Interviewer: What is the target, and where does the binder sit?

Designer: It is a bacterial acyl carrier protein, and the binder is a nanobody set against a largely helical face that mixes hydrophobic and charged side chains. All structures and outcomes here are computed, not measured.

Interviewer: The target sequence is: MIRKEVLNNINDIFNDIFNDESIVITEASSAKDIDEWDSLNNIQIVVAVEKKFKIRFKASEISGWNNVGEMCDSIETLLQQK

The starting nanobody, numbered sequentially along its chain, is: QVQLVESGGGSVQAGGSLRLSCAASGSTYSIDLMGWFRQAPGKEREGVAALMTEDGSTYYANSVKGRFTVSLDNAKNTVYLQMNSLKPEDTALYYCAATLGGEGDDYSAFFFDYWGQGTQVTVSA

Predicted structure:
């Protein structure tokens, strides 16, 4: 799966969780950029990503992400290990 | 199959407290995350709080953080929502929800597979 497809899937997850089809996610997107991004929807996003890609993140990965681009890096790494 | 049954809703004056319960039954061993959602009339359903069943980690919407506490009784497969310092804007139908770990039936982006029927909370000014 290419990087663009990973990002598109993440954007769909954000749109679903926030009920807002106007949200556009880029690799630079972070909780600082999205006012509605709180701890609850953060874990909802993480779980949805895990289900979508059939992967399981380590807690250290989740806590270490500064933006969506770093989440994409983790996804791609885990997909290659499958 | 998982069934979720909420209870504990009711009416209270602003500043008051209520405790909601959500009892899970069926194939509950596979539940990863249990949570509470709410929907006020004319508004979209929104997340309130959630708890990871494995380690007990809790998560809160900004609007309720510091006022609401989610907890789990593993022996009873029951999640609680303690709601303190209630405000009229907390008035809503409150739903319990659960998501399963591992592979689900498909890769849908929806994060919660099971939902209760809801319990009404009304907070008077």
């Amino acid at each position: 799966m290419i990087r663009k497809e990973v990002l598109n899937n993440i954007n769909d997850i954000f749109n679903d969780i926030f009920n807002d089809e106007s949200i556009v996610i880029t690799e630079a997107s972070s909780a600082k950029d999205i006012d509605e991004w709180d701890s609850l929807n953060n874990i909802q996003i993480v779980v949805a990503v895990e289900k979508k890609f059939k992967i399981r993140f380590k807690a250290s990965e989740i806590s270490g992400w500064n933006n969506v681009g770093e989440m994409c890096d983790s996804i791609e790494t885990l997909l290659q290990q499958k | 199959q998982v069934q979720l049954v909420e209870s504990g809703g009711g009416s209270v004056q602003a500043g008051g407290s209520l405790r909601l319960s959500c009892a899970a039954s069926g194939s509950t061993y596979s539940i990863d995350l249990m949570g509470w959602f709410r929907q006020a009339p004319g508004k979209e359903r929104e997340g309130v709080a959630a708890l990871m069943t494995e380690d007990g980690s809790t998560y809160y919407a900004n609007s309720v953080k510091g006022r609401f506490t989610v907890s789990l009784d593993n022996a009873k497969n029951t999640v609680y929502l303690q709601m303190n310092s209630l405000k009229p804007e907390d008035t809503a139908l409150y739903y319990c929800a659960a998501t399963l770990g591992g592979e689900g039936d498909d890769y849908s982006a929806f994060f919660f597979d099971y939902w209760g029927q809801g319990t009404q909370v009304t907070v008077s000014a």

Assume G101P is introduced in CDR3, where Gly101 grazes the target's Arg56. Is binding predicted to drop?

Designer: No, it's predicted to rise, and this candidate becomes the reference, the best design so far. Pro101 also only grazes Arg56, so the benefit may come from a stiffer loop. The binder's Asn62 now packs against the target's Asp38, though its Asp32 nears the like-charged Glu50.

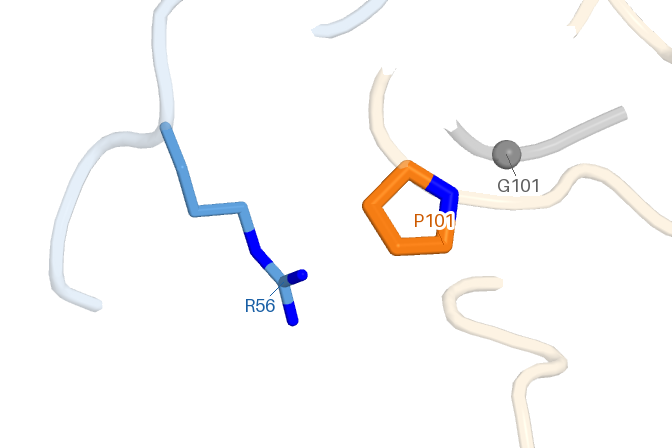
G101P near the target's Arg56, with the old side chain gray, the new one orange and target residues blue. Here and below, any dashes link polar atoms that lie close in one sampled model; the text goes by what most predictions agree on, which may be fewer bonds.

Interviewer: CDR3's Asp113 forms a salt bridge with the target's Lys51. After D113Y, how well does the nanobody bind?

Designer: Probably far less well, with no reliable pose predicted. Tyrosine cannot supply that charge, and its bulk may also fit poorly.

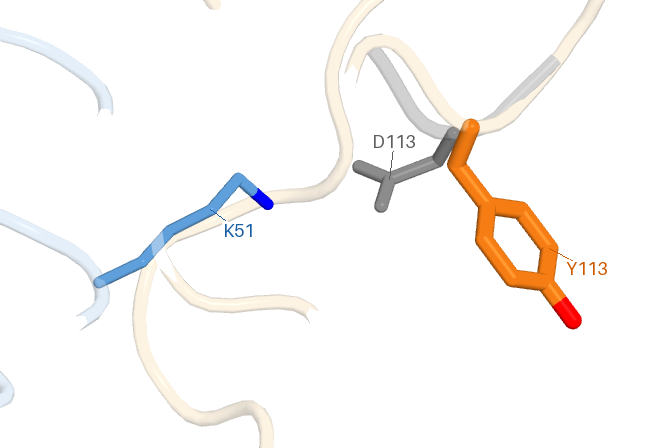
D113Y laid onto the earlier pose, beside the target's Lys51.

Interviewer: Take D32E/L33K/L100I/D113S. In CDR1, Asp32 pairs with the target's Arg56 and Leu33 rests on Ile43, while Leu100's backbone and Asp113 engage Lys51. Is affinity lost or gained?

Designer: A great deal is predicted lost, and the pose becomes uncertain. Placing lysine against a hydrophobic residue and removing a salt bridge are both plausible causes, but neither is isolated.

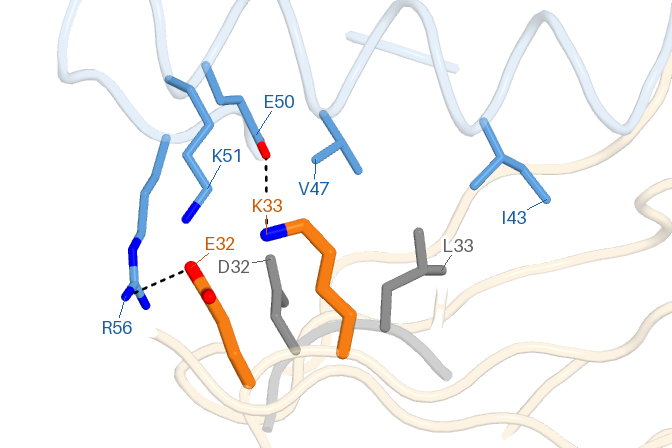
D32E/L33K with the target's Ile43, Val47, Glu50, Lys51 and Arg56.

Interviewer: Does L33I alone, at that contact with the target's Ile43, strengthen the hold?

Designer: No, predicted binding stays roughly level, so the reference stands. Isoleucine keeps the contact, as suits a similar hydrophobic residue. The binder's Met52 shifts from Ile43 to the target's Ala59 and Ile62.

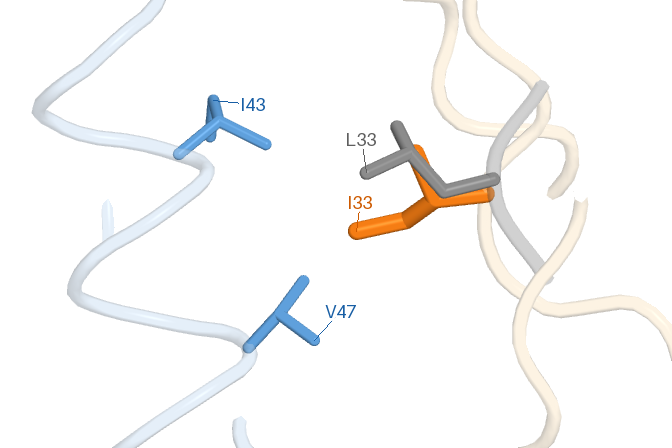
L33I with the target's Ile43 and Val47.

Interviewer: Suppose E54D shortens CDR2's Glu54, which has a salt bridge to the target's Arg56. Does predicted binding drop?

Designer: No, it stays about level, and Glu54 is kept. Aspartate makes no lasting contact, suggesting that this bridge contributes little.

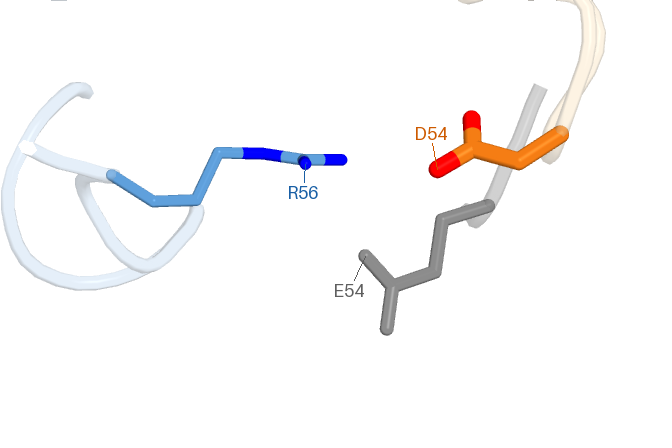
E54D near the target's Arg56.

Interviewer: Leu33 contacts the target's Ile43, Asp55 brushes Ala59, Tyr59 covers Ser39, Leu40 and Ile43, and Phe111 meets Ile17 and Ala48. How is binding after L33H/D55N/Y59L/F111Y?

Designer: Probably much weaker, with no dependable placement. Several hydrophobic contacts change together, so no single mutation can be blamed.

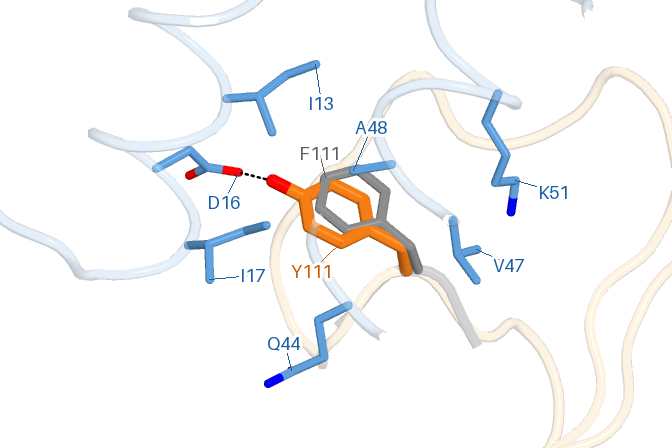
F111Y with target residues including Ile17, Gln44, Val47 and Ala48.

Interviewer: Does Y59R by itself, replacing CDR2's ring over the target's Ser39, Leu40 and Ile43, lose or gain affinity?

Designer: It loses heavily in the prediction, and no convincing pose emerges. A flexible, charged arginine is probably a poor cover for that mostly hydrophobic patch.

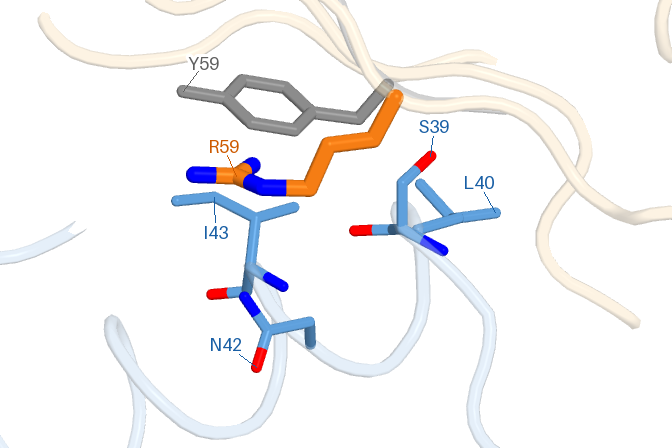
Y59R laid onto the earlier pose, with the target's Ser39, Leu40 and Ile43.

Interviewer: CDR2's Met52 lies against the target's Ile43. Does M52F tighten binding?

Designer: No, predicted binding weakens. Phenylalanine finds no steady contact, perhaps because a rigid ring adapts less readily than methionine.

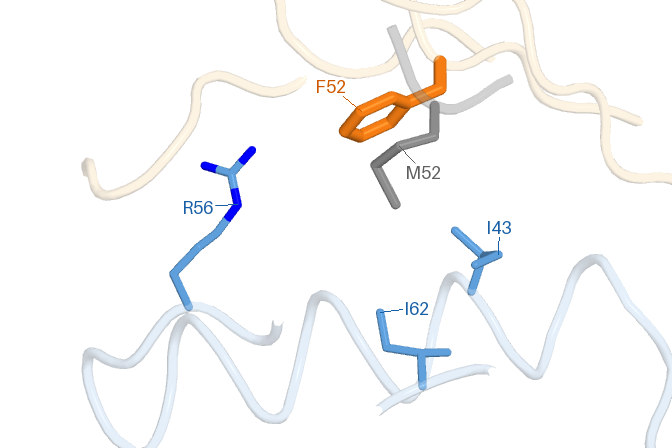
M52F with the target's Ile43, Arg56 and Ile62.

Interviewer: Assume D55Y, where CDR2's Asp55 just reaches the target's Ala59. Is binding predicted to fall?

Designer: Yes. Tyrosine adds no real contact there. The binder's Tyr107 gains packing against the target's Lys52, but Leu100 loses its backbone hydrogen bond to Lys51, which may account for the decline.

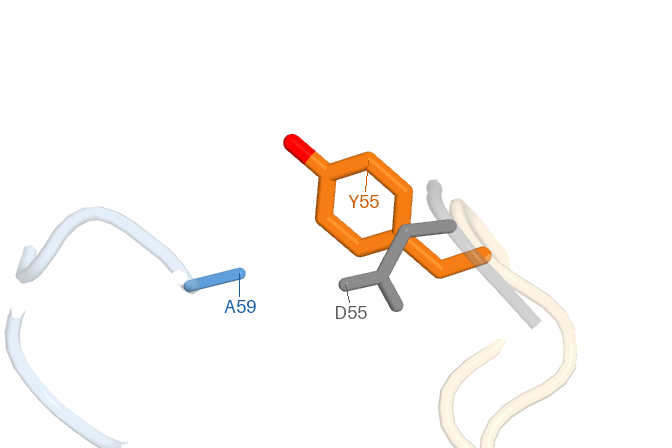
D55Y beside the target's Ala59.

Interviewer: Asp32 sits near the target's Glu50 and Arg56. In CDR3, Asp106 and Tyr107 have no steady partners, and Phe111 meets Ile17 and Ala48. How is binding after D32Y/D106F/Y107R/F111W?

Designer: Probably better, and this becomes the reference. Tyr32 hydrogen-bonds to Glu50, replacing a like-charge encounter. Phe106 packs against the target's Ile13, Ala48 and Lys52, Arg107 forms a salt bridge with Asp12, and Trp111 keeps phenylalanine's partners. Relieved repulsion and broader packing could both help, but the credit belongs to the set.

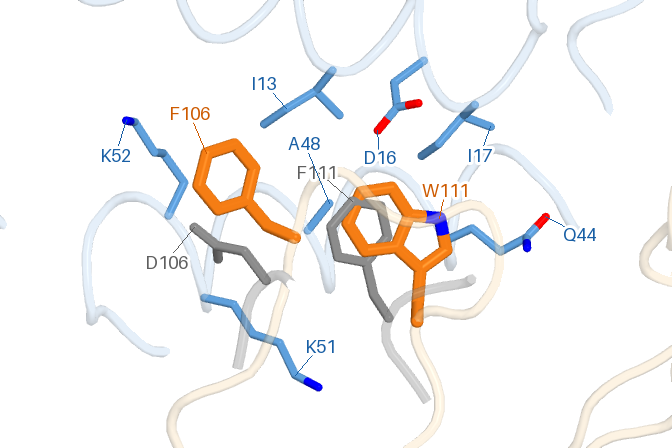
F111W/D106F with target residues including Ile13, Ile17, Ala48 and Lys52.

Interviewer: The binder's Met52 now only skims the target's Ile43. Does M52I lose or gain affinity?

Designer: It is predicted to lose. Isoleucine also only skims Ile43, and the binder's Pro101 loses its packing against Arg56. As with phenylalanine, a less flexible side chain may fit poorly.

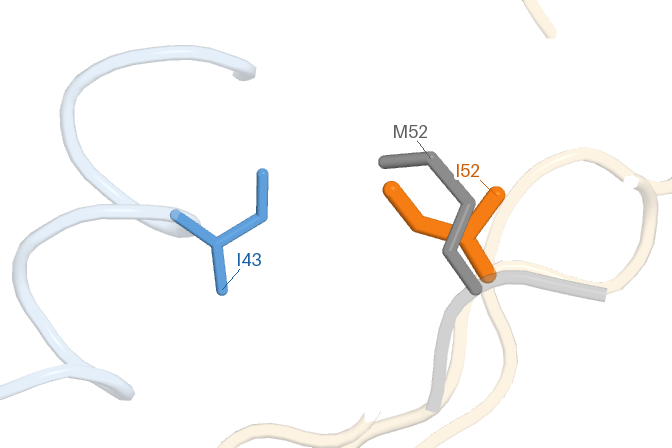
M52I beside the target's Ile43.

Interviewer: Consider M52F/G104M/F106Y/R107H. Met52 and Gly104 lightly touch the target's Ile43 and Lys51, Phe106 contacts Ile13, Ala48 and Lys52, and Arg107 pairs with Asp12. Is the hold stronger?

Designer: No, it is modelled as weaker. Phe52 does pack against Ile43, but Met104 adds little, Tyr106 merely brushes the target's Asp16, and His107 loses the salt bridge. Those CDR3 losses may outweigh the gain, though their effects can't be separated.

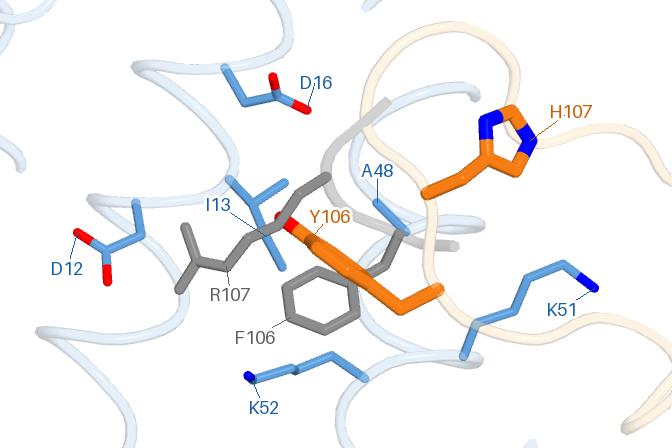
F106Y/R107H with target residues including Asp12, Ile13, Asp16 and Ala48.

Interviewer: Suppose T99L removes CDR3's hydrogen bond from Thr99 to the target's Lys51. Does predicted binding drop?

Designer: No, it rises, giving a new reference. Leu99 packs against the target's Val47, and Trp111 moves from Ile17 onto Ile43 and Val47. This hydrophobic cluster seems to repay the lost hydrogen bond. Asp113's salt bridge goes too, so that bridge isn't essential in every setting.

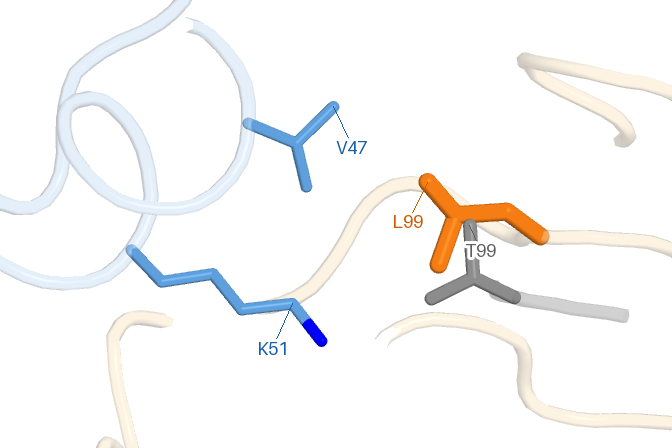
T99L with the target's Val47 and Lys51.

Interviewer: CDR3's Phe110 has no stable target contact. After F110D, how well does the nanobody bind?

Designer: Probably better, and the mutation is carried forward. Asp110 has no stable contact either, but Phe106 gains the target's Ile17 and Val47, and Ser108 hydrogen-bonds to Asp16. The effect looks indirect, perhaps through the loop's shape.

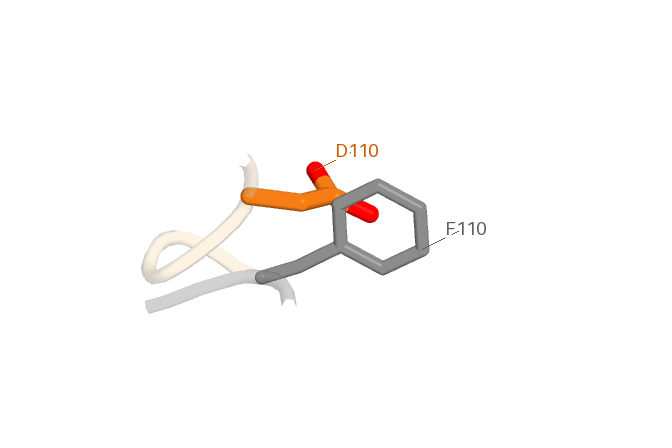
F110D, with no target residue close enough to draw.

Interviewer: Tyr32 hydrogen-bonds to the target's Glu50 and packs against it and Arg56. Does Y32D lose or gain affinity?

Designer: The predicted loss is large, leaving no trustworthy pose. Aspartate removes the ring and probably repels Glu50. Earlier designs tolerate it, so the remodelled interface seems to depend more on this position.

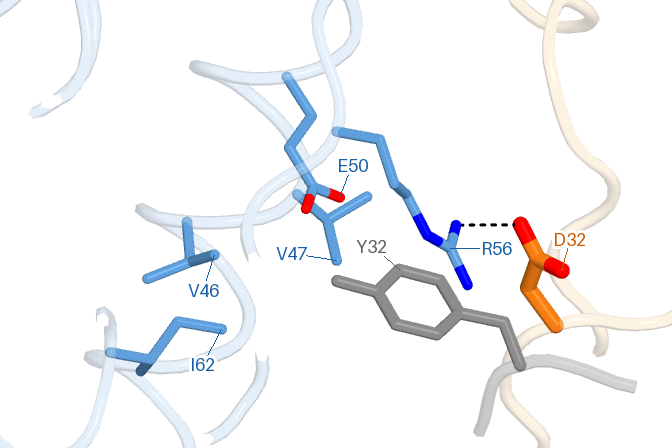
Y32D with target residues including Val47, Glu50 and Arg56.

Interviewer: The binder's Glu54 now leans on the target's Ala59. Does E54T strengthen binding?

Designer: No, predicted binding weakens. Threonine loses that contact, as does neighboring Asp55, and Phe106 leaves the target's Lys51. Since the short aspartate is tolerated earlier, charge or loop shape may matter more than length.

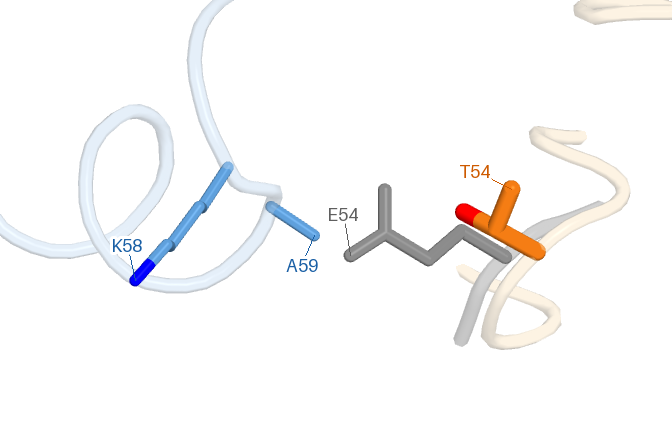
E54T with the target's Lys58 and Ala59.

Interviewer: Assume F106N, where Phe106 spans the target's Ile17, Gln44, Val47, Ala48 and Lys51. Is binding predicted to drop?

Designer: No, it stays about level, and the reference is unchanged. Asn106 keeps Val47 and Ala48 and makes a backbone hydrogen bond with Gln44. Arg107 gains a salt bridge to Asp16 while Ser108 loses its bond there. New polar contacts apparently offset the missing ring.

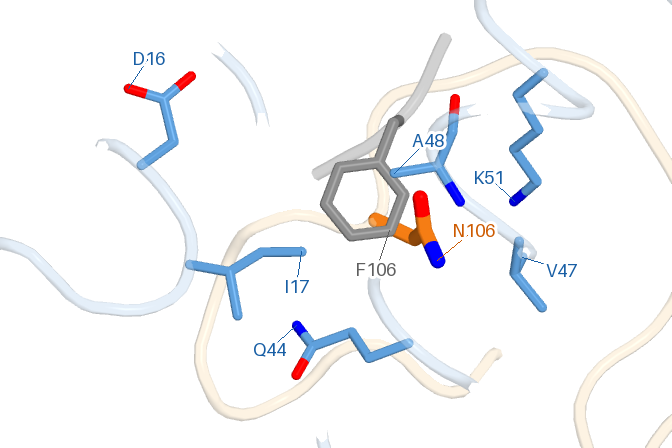
F106N with target residues including Asp16, Gln44, Val47 and Ala48.

Interviewer: Which design is best overall?

Designer: The one carrying D32Y/T99L/G101P/D106F/Y107R/F110D/F111W, predicted to bind far better than the start, with a confidently modelled interface.

Its sequence is: QVQLVESGGGSVQAGGSLRLSCAASGSTYSIYLMGWFRQAPGKEREGVAALMTEDGSTYYANSVKGRFTVSLDNAKNTVYLQMNSLKPEDTALYYCAALLPGEGDFRSADWFDYWGQGTQVTVSA

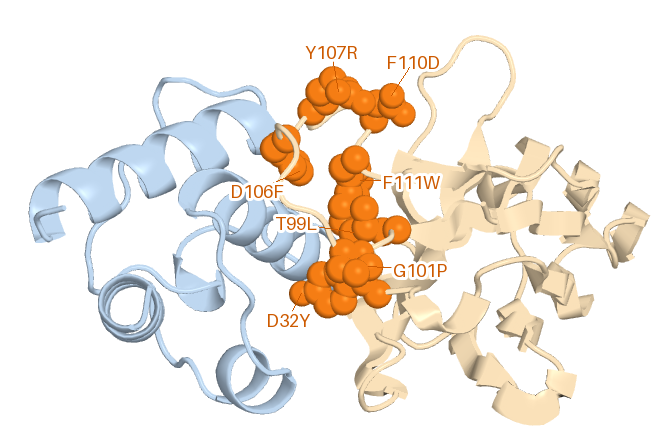
The final complex, target pale blue and binder pale orange, with side chains that differ from the start as orange spheres.

Interviewer: What does this target want from a binder?

Designer: The predictions favor hydrophobic cover for the target's Leu40, Ile43 and Val47, supplied by the binder's Tyr59, Leu99, Trp111 and a leucine or isoleucine at 33. They favor tyrosine at 32, facing the target's Glu50 and Arg56. Framework residues Tyr60 and Asn62 add backbone hydrogen bonds around the target's Asp38 to Leu40.

Within the binder, they also favor methionine at 52, an acidic residue at 54, and Pro101 and Asp110, which probably shape CDR3. Position 106 accepts phenylalanine or asparagine. They disfavor arginine at 59, a return to aspartate at 32, tyrosine at 55 or 113, and phenylalanine or isoleucine at 52.